# Side-chain chemistry at a minibinder interface with shikimate kinase

The site considered here, on shikimate kinase from *Chlorobaculum parvum*, mixes hydrophobic side chains with acidic and basic ones across helices, loops and a strand. A binder must cover the nonpolar surface while compensating any charged group that it takes out of water.

Target sequence: MKHHSLIFLTGFSGSGKSTIGPLLANSLGFEFIDLDREIELAAGKSINRIFAEDGEAAFRELELRTLERIGSQKEMVVSLGGGVLENDRCFELIRRTGTLVYMKSSPEILSLRLQHKTDRPLLKGPNGEKLSREQVEQRISEILEKREPRYQKADLIIVTDSKKIGSTVEEMTRKIERHIRRVERDS

The starting design is a minibinder of 65 residues in three helices: SDFLRALVRLPDKEPNILLMLGDALDYASAMYARARSEESREKYRNEYDEYQRFFREEILPKARQ

Co-folded model of the target and the binder:
Amino acid sequence: MKHHSLIFLTGFSGSGKSTIGPLLANSLGFEFIDLDREIELAAGKSINRIFAEDGEAAFRELELRTLERIGSQKEMVVSLGGGVLENDRCFELIRRTGTLVYMKSSPEILSLRLQHKTDRPLLKGPNGEKLSREQVEQRISEILEKREPRYQKADLIIVTDSKKIGSTVEEMTRKIERHIRRVERDS
Amino acid sequence: SDFLRALVRLPDKEPNILLMLGDALDYASAMYARARSEESREKYRNEYDEYQRFFREEILPKARQ
């Protein structure tokens, strides 16, 4: 059974899922969860340990089983981890069970947001060599081209480029509420 | 940054793991910023540090020559 108030957020790393997700859930009056954290809870260990100790195939099976449990929920915003939509079984389950929302950002914006991601835990300052902007943007574009066909099958696409967080949350709330009303009327 | 160098240099198969770590780091950082207790802040700091250590020890060497 599809629950239109079960909201899956997807987007490239740097698109703002972890920042916007909780705010969106609060605005909708829904719960917020992160899929990768739910996978870790189910496994009793961190994602990196799952990969290192059990392998990618075991991670993908936990991913699917965790999504199956989530798929019966409603009034929930779920932030999806990287690569989940590349798993065919997960993609089909997500489309069958909830509303998929793609948070779209340009390679230029993504490169800027990713620039400081791992430079030091909770510290700042650039480390290492400067990369050309063109190299980074090209690599992001290449990865997005492979992922974009599934992202474009989302029920809603929200461009997050130069908007303030508050404006983005307001737009997403309005569009999600309108979508839920539309599909519930038609079912 | 070392993350961007890894993104540019790793083969296509490896970017899925790297991007997943990026999402995990984003989550831990966002939750650290929202934490209201010292216990929660320490939890998310430790998660961030664990993911950062994995990146440095397991991913970054593959991106180097």
């Amino acid at each position: 059974m599809k629950h239109h108030s079960l909201i899956f957020l997807t987007g490239f790393s740097g698109s703002g899922k972890s920042t916007i997700g909780p705010l969106l859930a609060n605005s909708l009056g829904f719960e917020f969860i992160d899929l990768d954290r739910e996978i870790e809870l189910a496994a009793g260990k961190s994602i990196n340990r799952i990969f290192a100790e059990d392998g990618e195939a075991a991670f993908r099976e936990l991913e699917l089983r965790t999504l199956e449990r989530i798929g019966s929920q409603k009034e929930m915003v779920v932030s999806l981890g990287g690569g989940v939509l590349e798993n065919d079984r997960c993609f089909e389950l997500i489309r069958r069970t909830g509303t998929l929302v793609y948070m779209k950002s340009s390679p230029e914006i993504l490169s800027l947001r990713l620039q400081h991601k791992t430079d030091r835990p909770l510290l700042k300052g650039p480390n290492g060599e400067k990369l050309s902007r063109e190299q980074v943007e090209q690599r992001i574009s290449e990865i997005l081209e492979k992922r974009e066909p599934r992202y474009q099958k989302a029920d809603l696409i929200i461009v997050t480029d130069s908007k303030k967080i508050g404006s983005t949350v307001e737009e997403m709330t309005r569009k999600i509420e309108r979508h839920i009303r539309r599909v519930e009327r038609d079912s | 940054s070392d993350f961007l160098r890894a993104l540019v240099r790793l083969p296509d198969k490896e970017p899925n793991i790297l991007l997943m770590l990026g999402d995990a780091l984003d989550y831990a950082s966002a939750m650290y910023a929202r934490a209201r207790s010292e216990e929660s802040r320490e939890k998310y700091r430790n998660e961030y540090d664990e993911y950062q250590r994995f990146f440095r020890e397991e991913i970054l060497p593959k991106a180097r020559q």

All structures and binding effects described here come from computation rather than measurement. Each trial alters the working design, the best so far, and its changes are carried forward only where stated.

## The first loop and the helical faces

Trial 1 combines L10R+L25Y+R45Q. The backbone of binder Leu10 hydrogen-bonds to target Arg139, while binder Leu25 and Arg45 only graze target Lys117 and Leu122, respectively. The variant is predicted to underperform the working design. It cannot be placed reliably on the target, so no single change can be blamed.

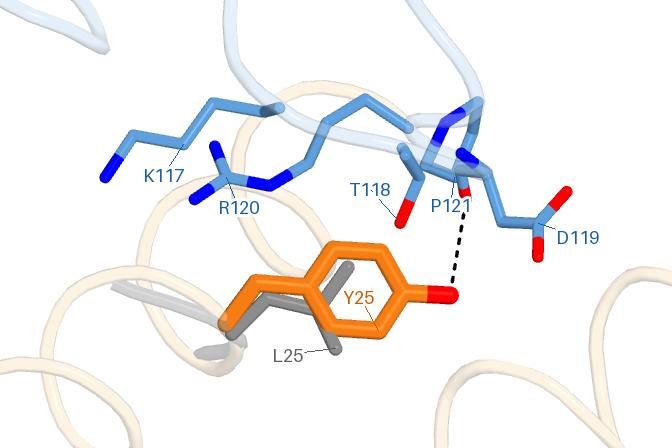
L25Y is shown near target Lys117, Thr118 and Arg120, with the old side chain gray, the new one orange and target residues blue. Throughout, dashed lines are the polar contacts of just the one model drawn; some don't hold up in repeat predictions, and the text doesn't count them.

Trial 2 makes P15A early in helix 2, where the proline lightly touches target Arg139 and Ile143. With this change the binder is expected to bind far more tightly, and it is carried forward. Alanine touches the same residues just as lightly, but binder Leu19 and Asp23 now rest against target Ser13, and binder Leu25 against target Lys117. Restoring a backbone NH may let the helix seat better.

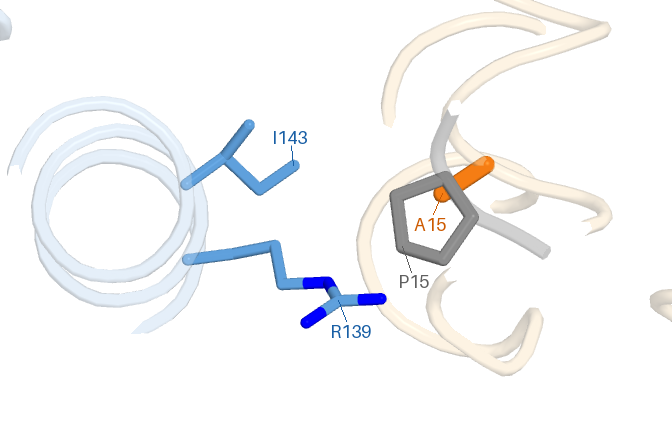
P15A is shown with target Arg139 and Ile143.

Trial 3 makes F54Y in helix 3, where the phenylalanine lies against target Asn48. The modelled complex is likely about as tight as with the working design. Tyrosine keeps that contact, and its hydroxyl apparently adds little.

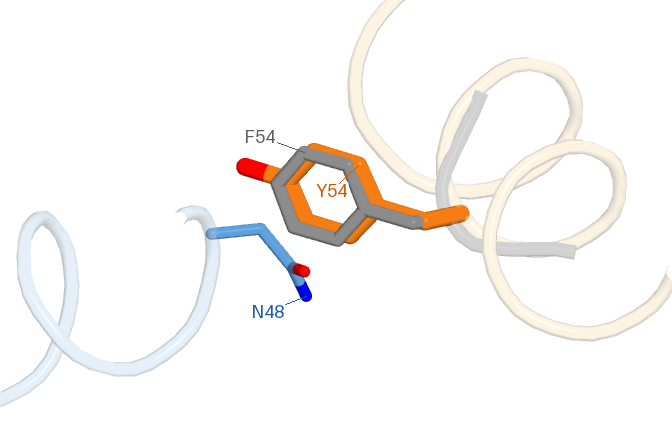
F54Y is shown with target Asn48.

Trial 4 combines L4P+R5E+A24R. Binder Leu4 contacts target Leu114, Gln115 and Val136; binder Arg5 meets target Leu131 and hydrogen-bonds to the backbone of target Glu129; binder Ala24 grazes target Arg37. Of the two designs, the variant is the better predicted binder, and all three changes are kept. In the binder, Pro4 retains the leucine's partners, Glu5 loses the hydrogen bond, and Arg24 forms salt bridges with target Asp34 and Asp36. This charge pairing is a plausible cause, although the trial does not isolate it.

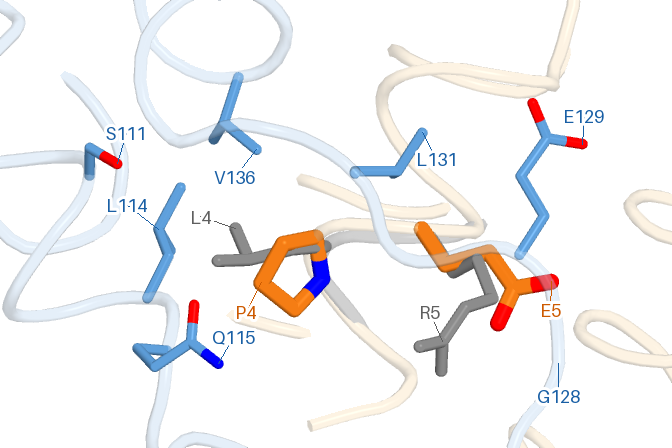
L4P+R5E is shown with target Leu114, Gln115, Glu129, Leu131 and Val136.

## The central helix and its neighbours

Trial 5 combines M20S+K43W+Y48N. Binder Met20 sits against target Phe51 and Phe59, binder Lys43 lies near the similarly charged target Arg37, and binder Tyr48 brushes target Thr118 and Arg120. The set is predicted to be strongly affinity-reducing. No dependable bound structure emerges. Serine may be too small and polar for the aromatic patch, though the other changes could contribute.

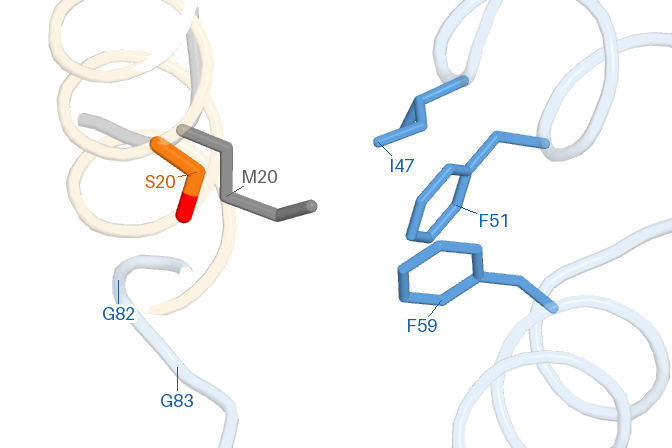
M20S is shown with target Ile47, Phe51 and Phe59.

Trial 6 makes A30L, where the alanine rests against target Ser18. The variant's computed standing is far below the working design. Leucine still meets that serine, but binder Asp23 loses its salt bridge to target Lys17, and packing against target Leu114 and Gln115 is reduced. The extra bulk probably pushes the binder out of a close fit.

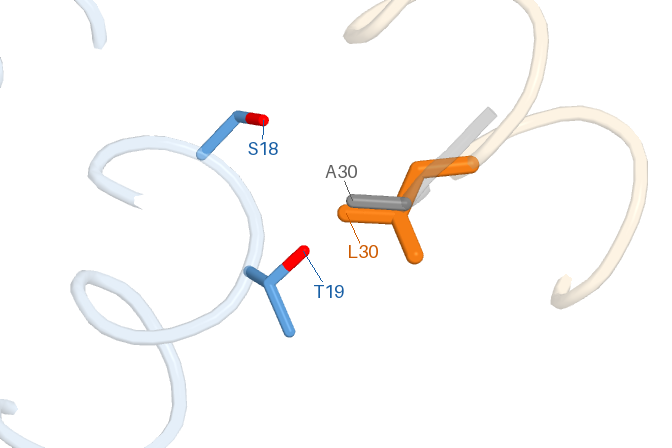
A30L is shown with target Ser18 and Thr19.

Trial 7 makes D26E, lengthening an acid that pairs with target Lys117. The binder is predicted to perform like the working design. Glutamate keeps the salt bridge and reaches target Ser18 and the backbone of target Gly16 and Lys17. These gains may be offset as binder Asp23 approaches another acid, target Asp36.

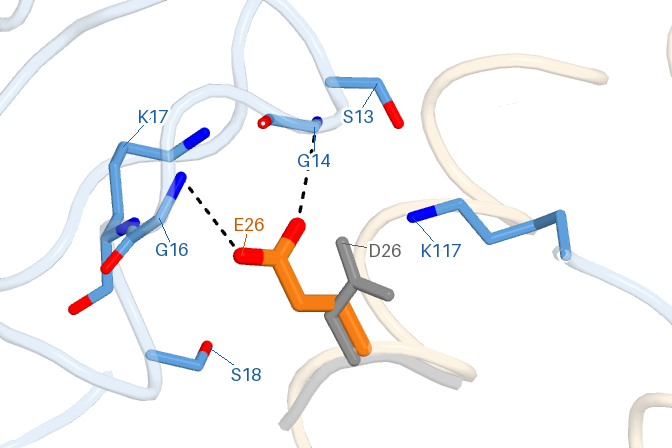
D26E is shown with target Gly16, Lys17, Ser18 and Lys117.

## Around target Arg139

Trial 8 makes L7V in helix 1, where the leucine's backbone hydrogen-bonds to target Arg139. With valine, the binder is expected to bind less tightly. The bond survives and valine contacts target Leu114, while binder Ser1 stops packing against target Gln115. A β-branched side chain may suit this helix less well.

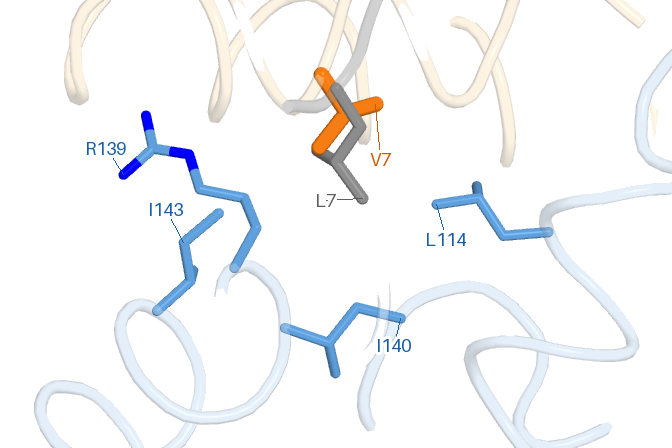
L7V is shown with target Leu114, Arg139 and Ile143.

Trial 9 makes A15W, where the alanine scarcely reaches target Arg139 and Ile143. The modelled complex is likely much looser than with the working design. Tryptophan presses against both residues and target Leu123 and Leu131, but the binder shifts and its N-terminal region loses contacts with target Leu114 and Gln115. The ring seems to fit only by displacing the binder.

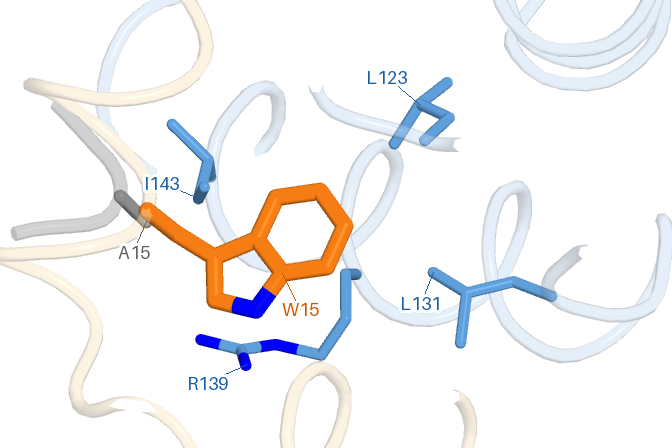
A15W is shown with target Leu123, Leu131, Arg139 and Ile143.

## The outer helices and the centre of the interface

Trial 10 makes Y51S in helix 3. The tyrosine hydrogen-bonds to target Glu40 and the backbone of target Ile47, and leans on target Asn48. Neither the variant nor the working design is clearly the better predicted binder. Serine only brushes that asparagine, suggesting that the tyrosine's bonds offer little advantage over bonds to water.

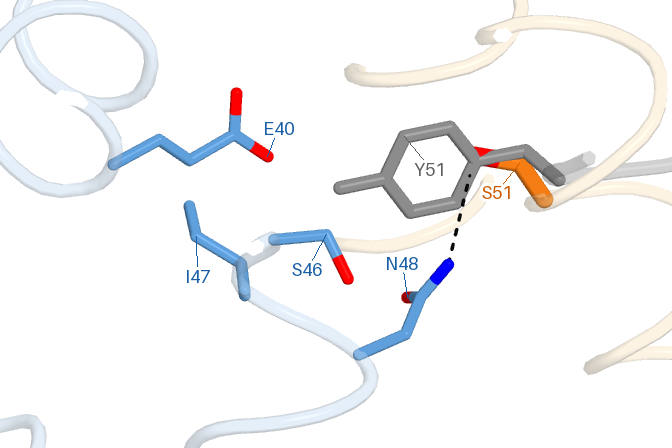
Y51S is shown with target Glu40, Ile47 and Asn48.

Trial 11 combines E5F+M20D+D23F. Binder Glu5 touches target Leu131, and binder Met20 covers target Phe51 and Phe59. Binder Asp23 pairs with target Lys17 and hydrogen-bonds to target Ser13 and the backbone of target Gly82. The computed effect is a large loss of affinity. The binder's placement is uncertain. A charge facing aromatic rings and a ring among polar groups could both be costly, but their effects cannot be separated.

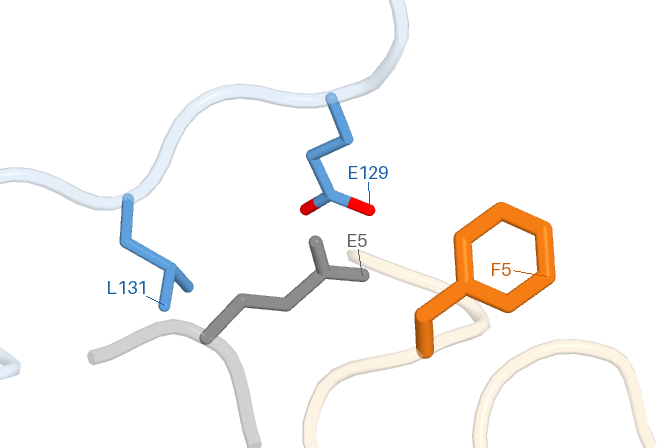
E5F is shown near target Glu129 and Leu131, with the variant superimposed on the earlier design's pose.

Trial 12 makes F54Y in the current working design, whose phenylalanine still contacts target Asn48. In predicted standing, the two designs roughly match. Tyrosine again preserves the contact without evident benefit from its hydroxyl.

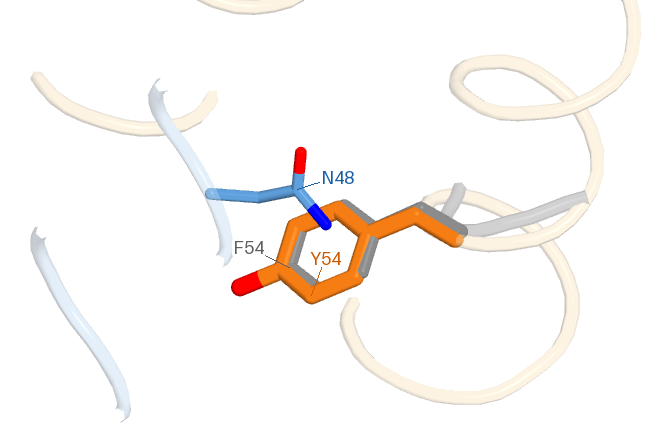
F54Y is shown beside target Asn48.

Trial 13 makes F3D in helix 1, where the ring lies against target Leu114, Lys117 and Thr118. The binder is predicted to underperform the working design by a wide margin. It shifts on the target, leaving the aspartate in faint contact with target Pro126. The ring's nonpolar surface probably anchors this end of the binder.

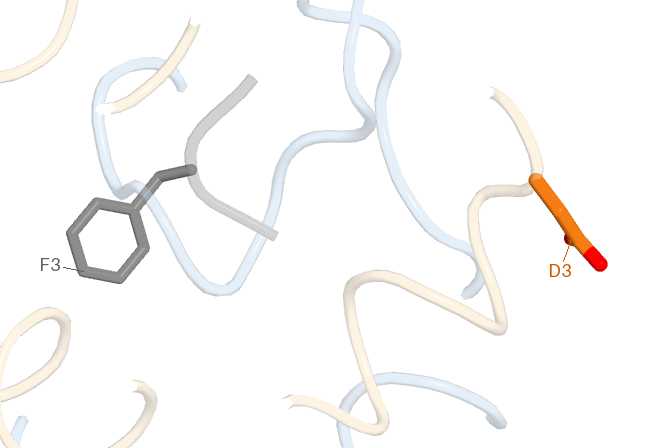
F3D is shown with the old binder superimposed on the new pose and no target residue near enough to draw.

Trial 14 combines V8Q+Y51L+F54L. Binder Val8 contacts target Leu131 and Val136, binder Tyr51 engages target Glu40, Ile47 and Asn48, and binder Phe54 shares that asparagine. The variant is expected to bind much less tightly. Binder Gln8 meets target Gln135 and Val136, binder Leu51 has no stable partner, and binder Leu54 stays on the asparagine. Binder Arg24 also loses its salt bridge to target Asp36. Since position 51 tolerates serine, the polar glutamine on a hydrophobic patch is a reasonable but unproven suspect.

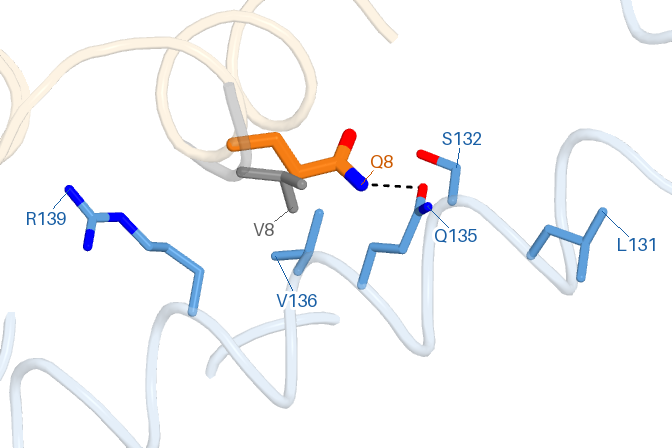
V8Q is shown with target Leu131, Gln135 and Val136.

## From target Asp34 to Arg49

Trial 15 makes R24D, reversing the charge that pairs with target Asp34 and Asp36. The complex is predicted to be far looser than with the working design. No reliable bound arrangement is found. Repulsion between the acids is the likely reason, which supports a role for the arginine in trial 4.

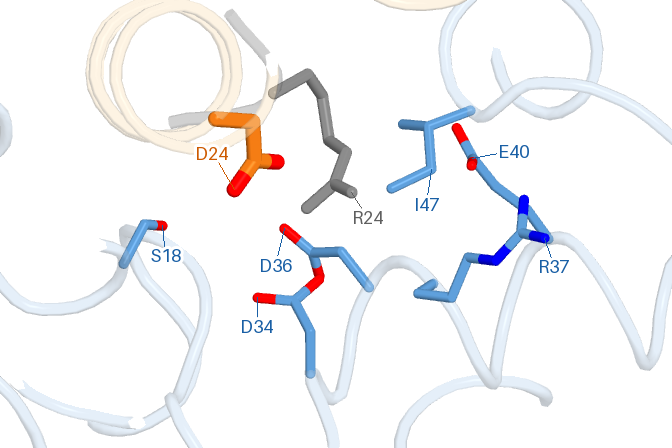
R24D is shown near target Asp34, Asp36 and Arg37, with the variant superimposed on the earlier design's pose.

Trial 16 makes Y51A, removing the side chain that reaches target Glu40, Ile47 and Asn48. Between this variant and the working design, the prediction favors neither. Alanine only grazes the asparagine, as serine does, so the ring again appears dispensable.

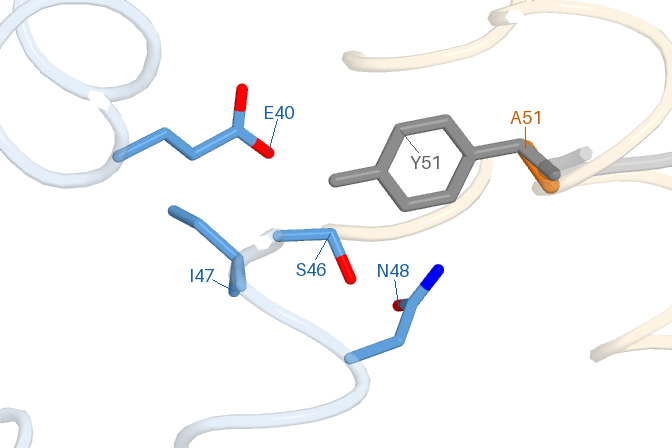
Y51A is shown with target Glu40, Ile47 and Asn48.

Trial 17 makes F54E, replacing the ring that rests on target Asn48. The change is predicted to be affinity-enhancing and is kept. Glutamate hydrogen-bonds to target Ser46, and binder Glu58 gains a hydrogen bond to target Asn48. An acid plausibly suits this polar edge near target Arg49. The gain comes even though binder Asp23 loses its bonds to target Lys17 and Gly82 and nears target Asp36.

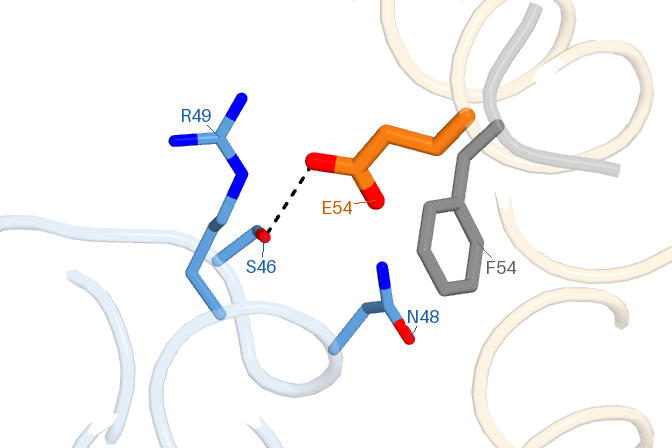
F54E is shown with target Ser46, Asn48 and Arg49.

## The interface as a whole

The best design carries L4P+R5E+P15A+A24R+F54E and is predicted to bind far better than the start, with a confidently modelled interface.

Final sequence: SDFPEALVRLPDKEANILLMLGDRLDYASAMYARARSEESREKYRNEYDEYQREFREEILPKARQ

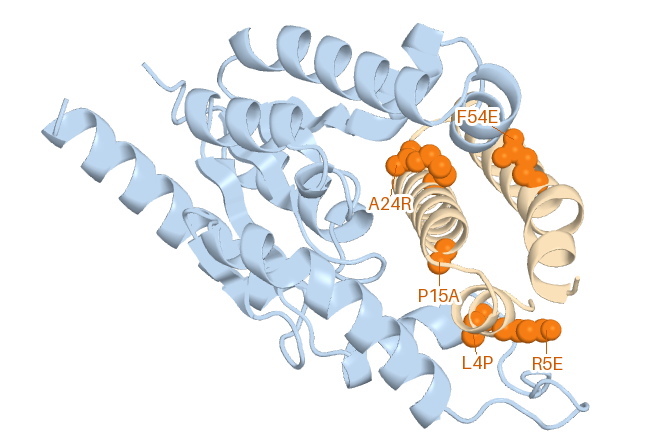
The final complex is shown with the target pale blue, the binder pale orange and side chains that differ from the start as orange spheres.

The predictions favor nonpolar anchors combined with matched charges. In the binder, they support an aromatic ring at position 3 against target Leu114, Lys117 and Thr118, leucine over valine at 7, and arginine at 24 facing target Asp34 and Asp36. Hydrophobic side chains at binder positions 8, on target Leu131 and Val136, and 20, on target Phe51 and Phe59, also appear favored, though only combined changes test them.

Alanine is preferred at binder positions 15 and 30, and glutamate over an aromatic ring at 54. Position 26 accepts either acid opposite target Lys117, and position 51 tolerates small side chains. The predictions argue against proline at 15, bulk at 15 or 30, and aspartate at 3 or 24.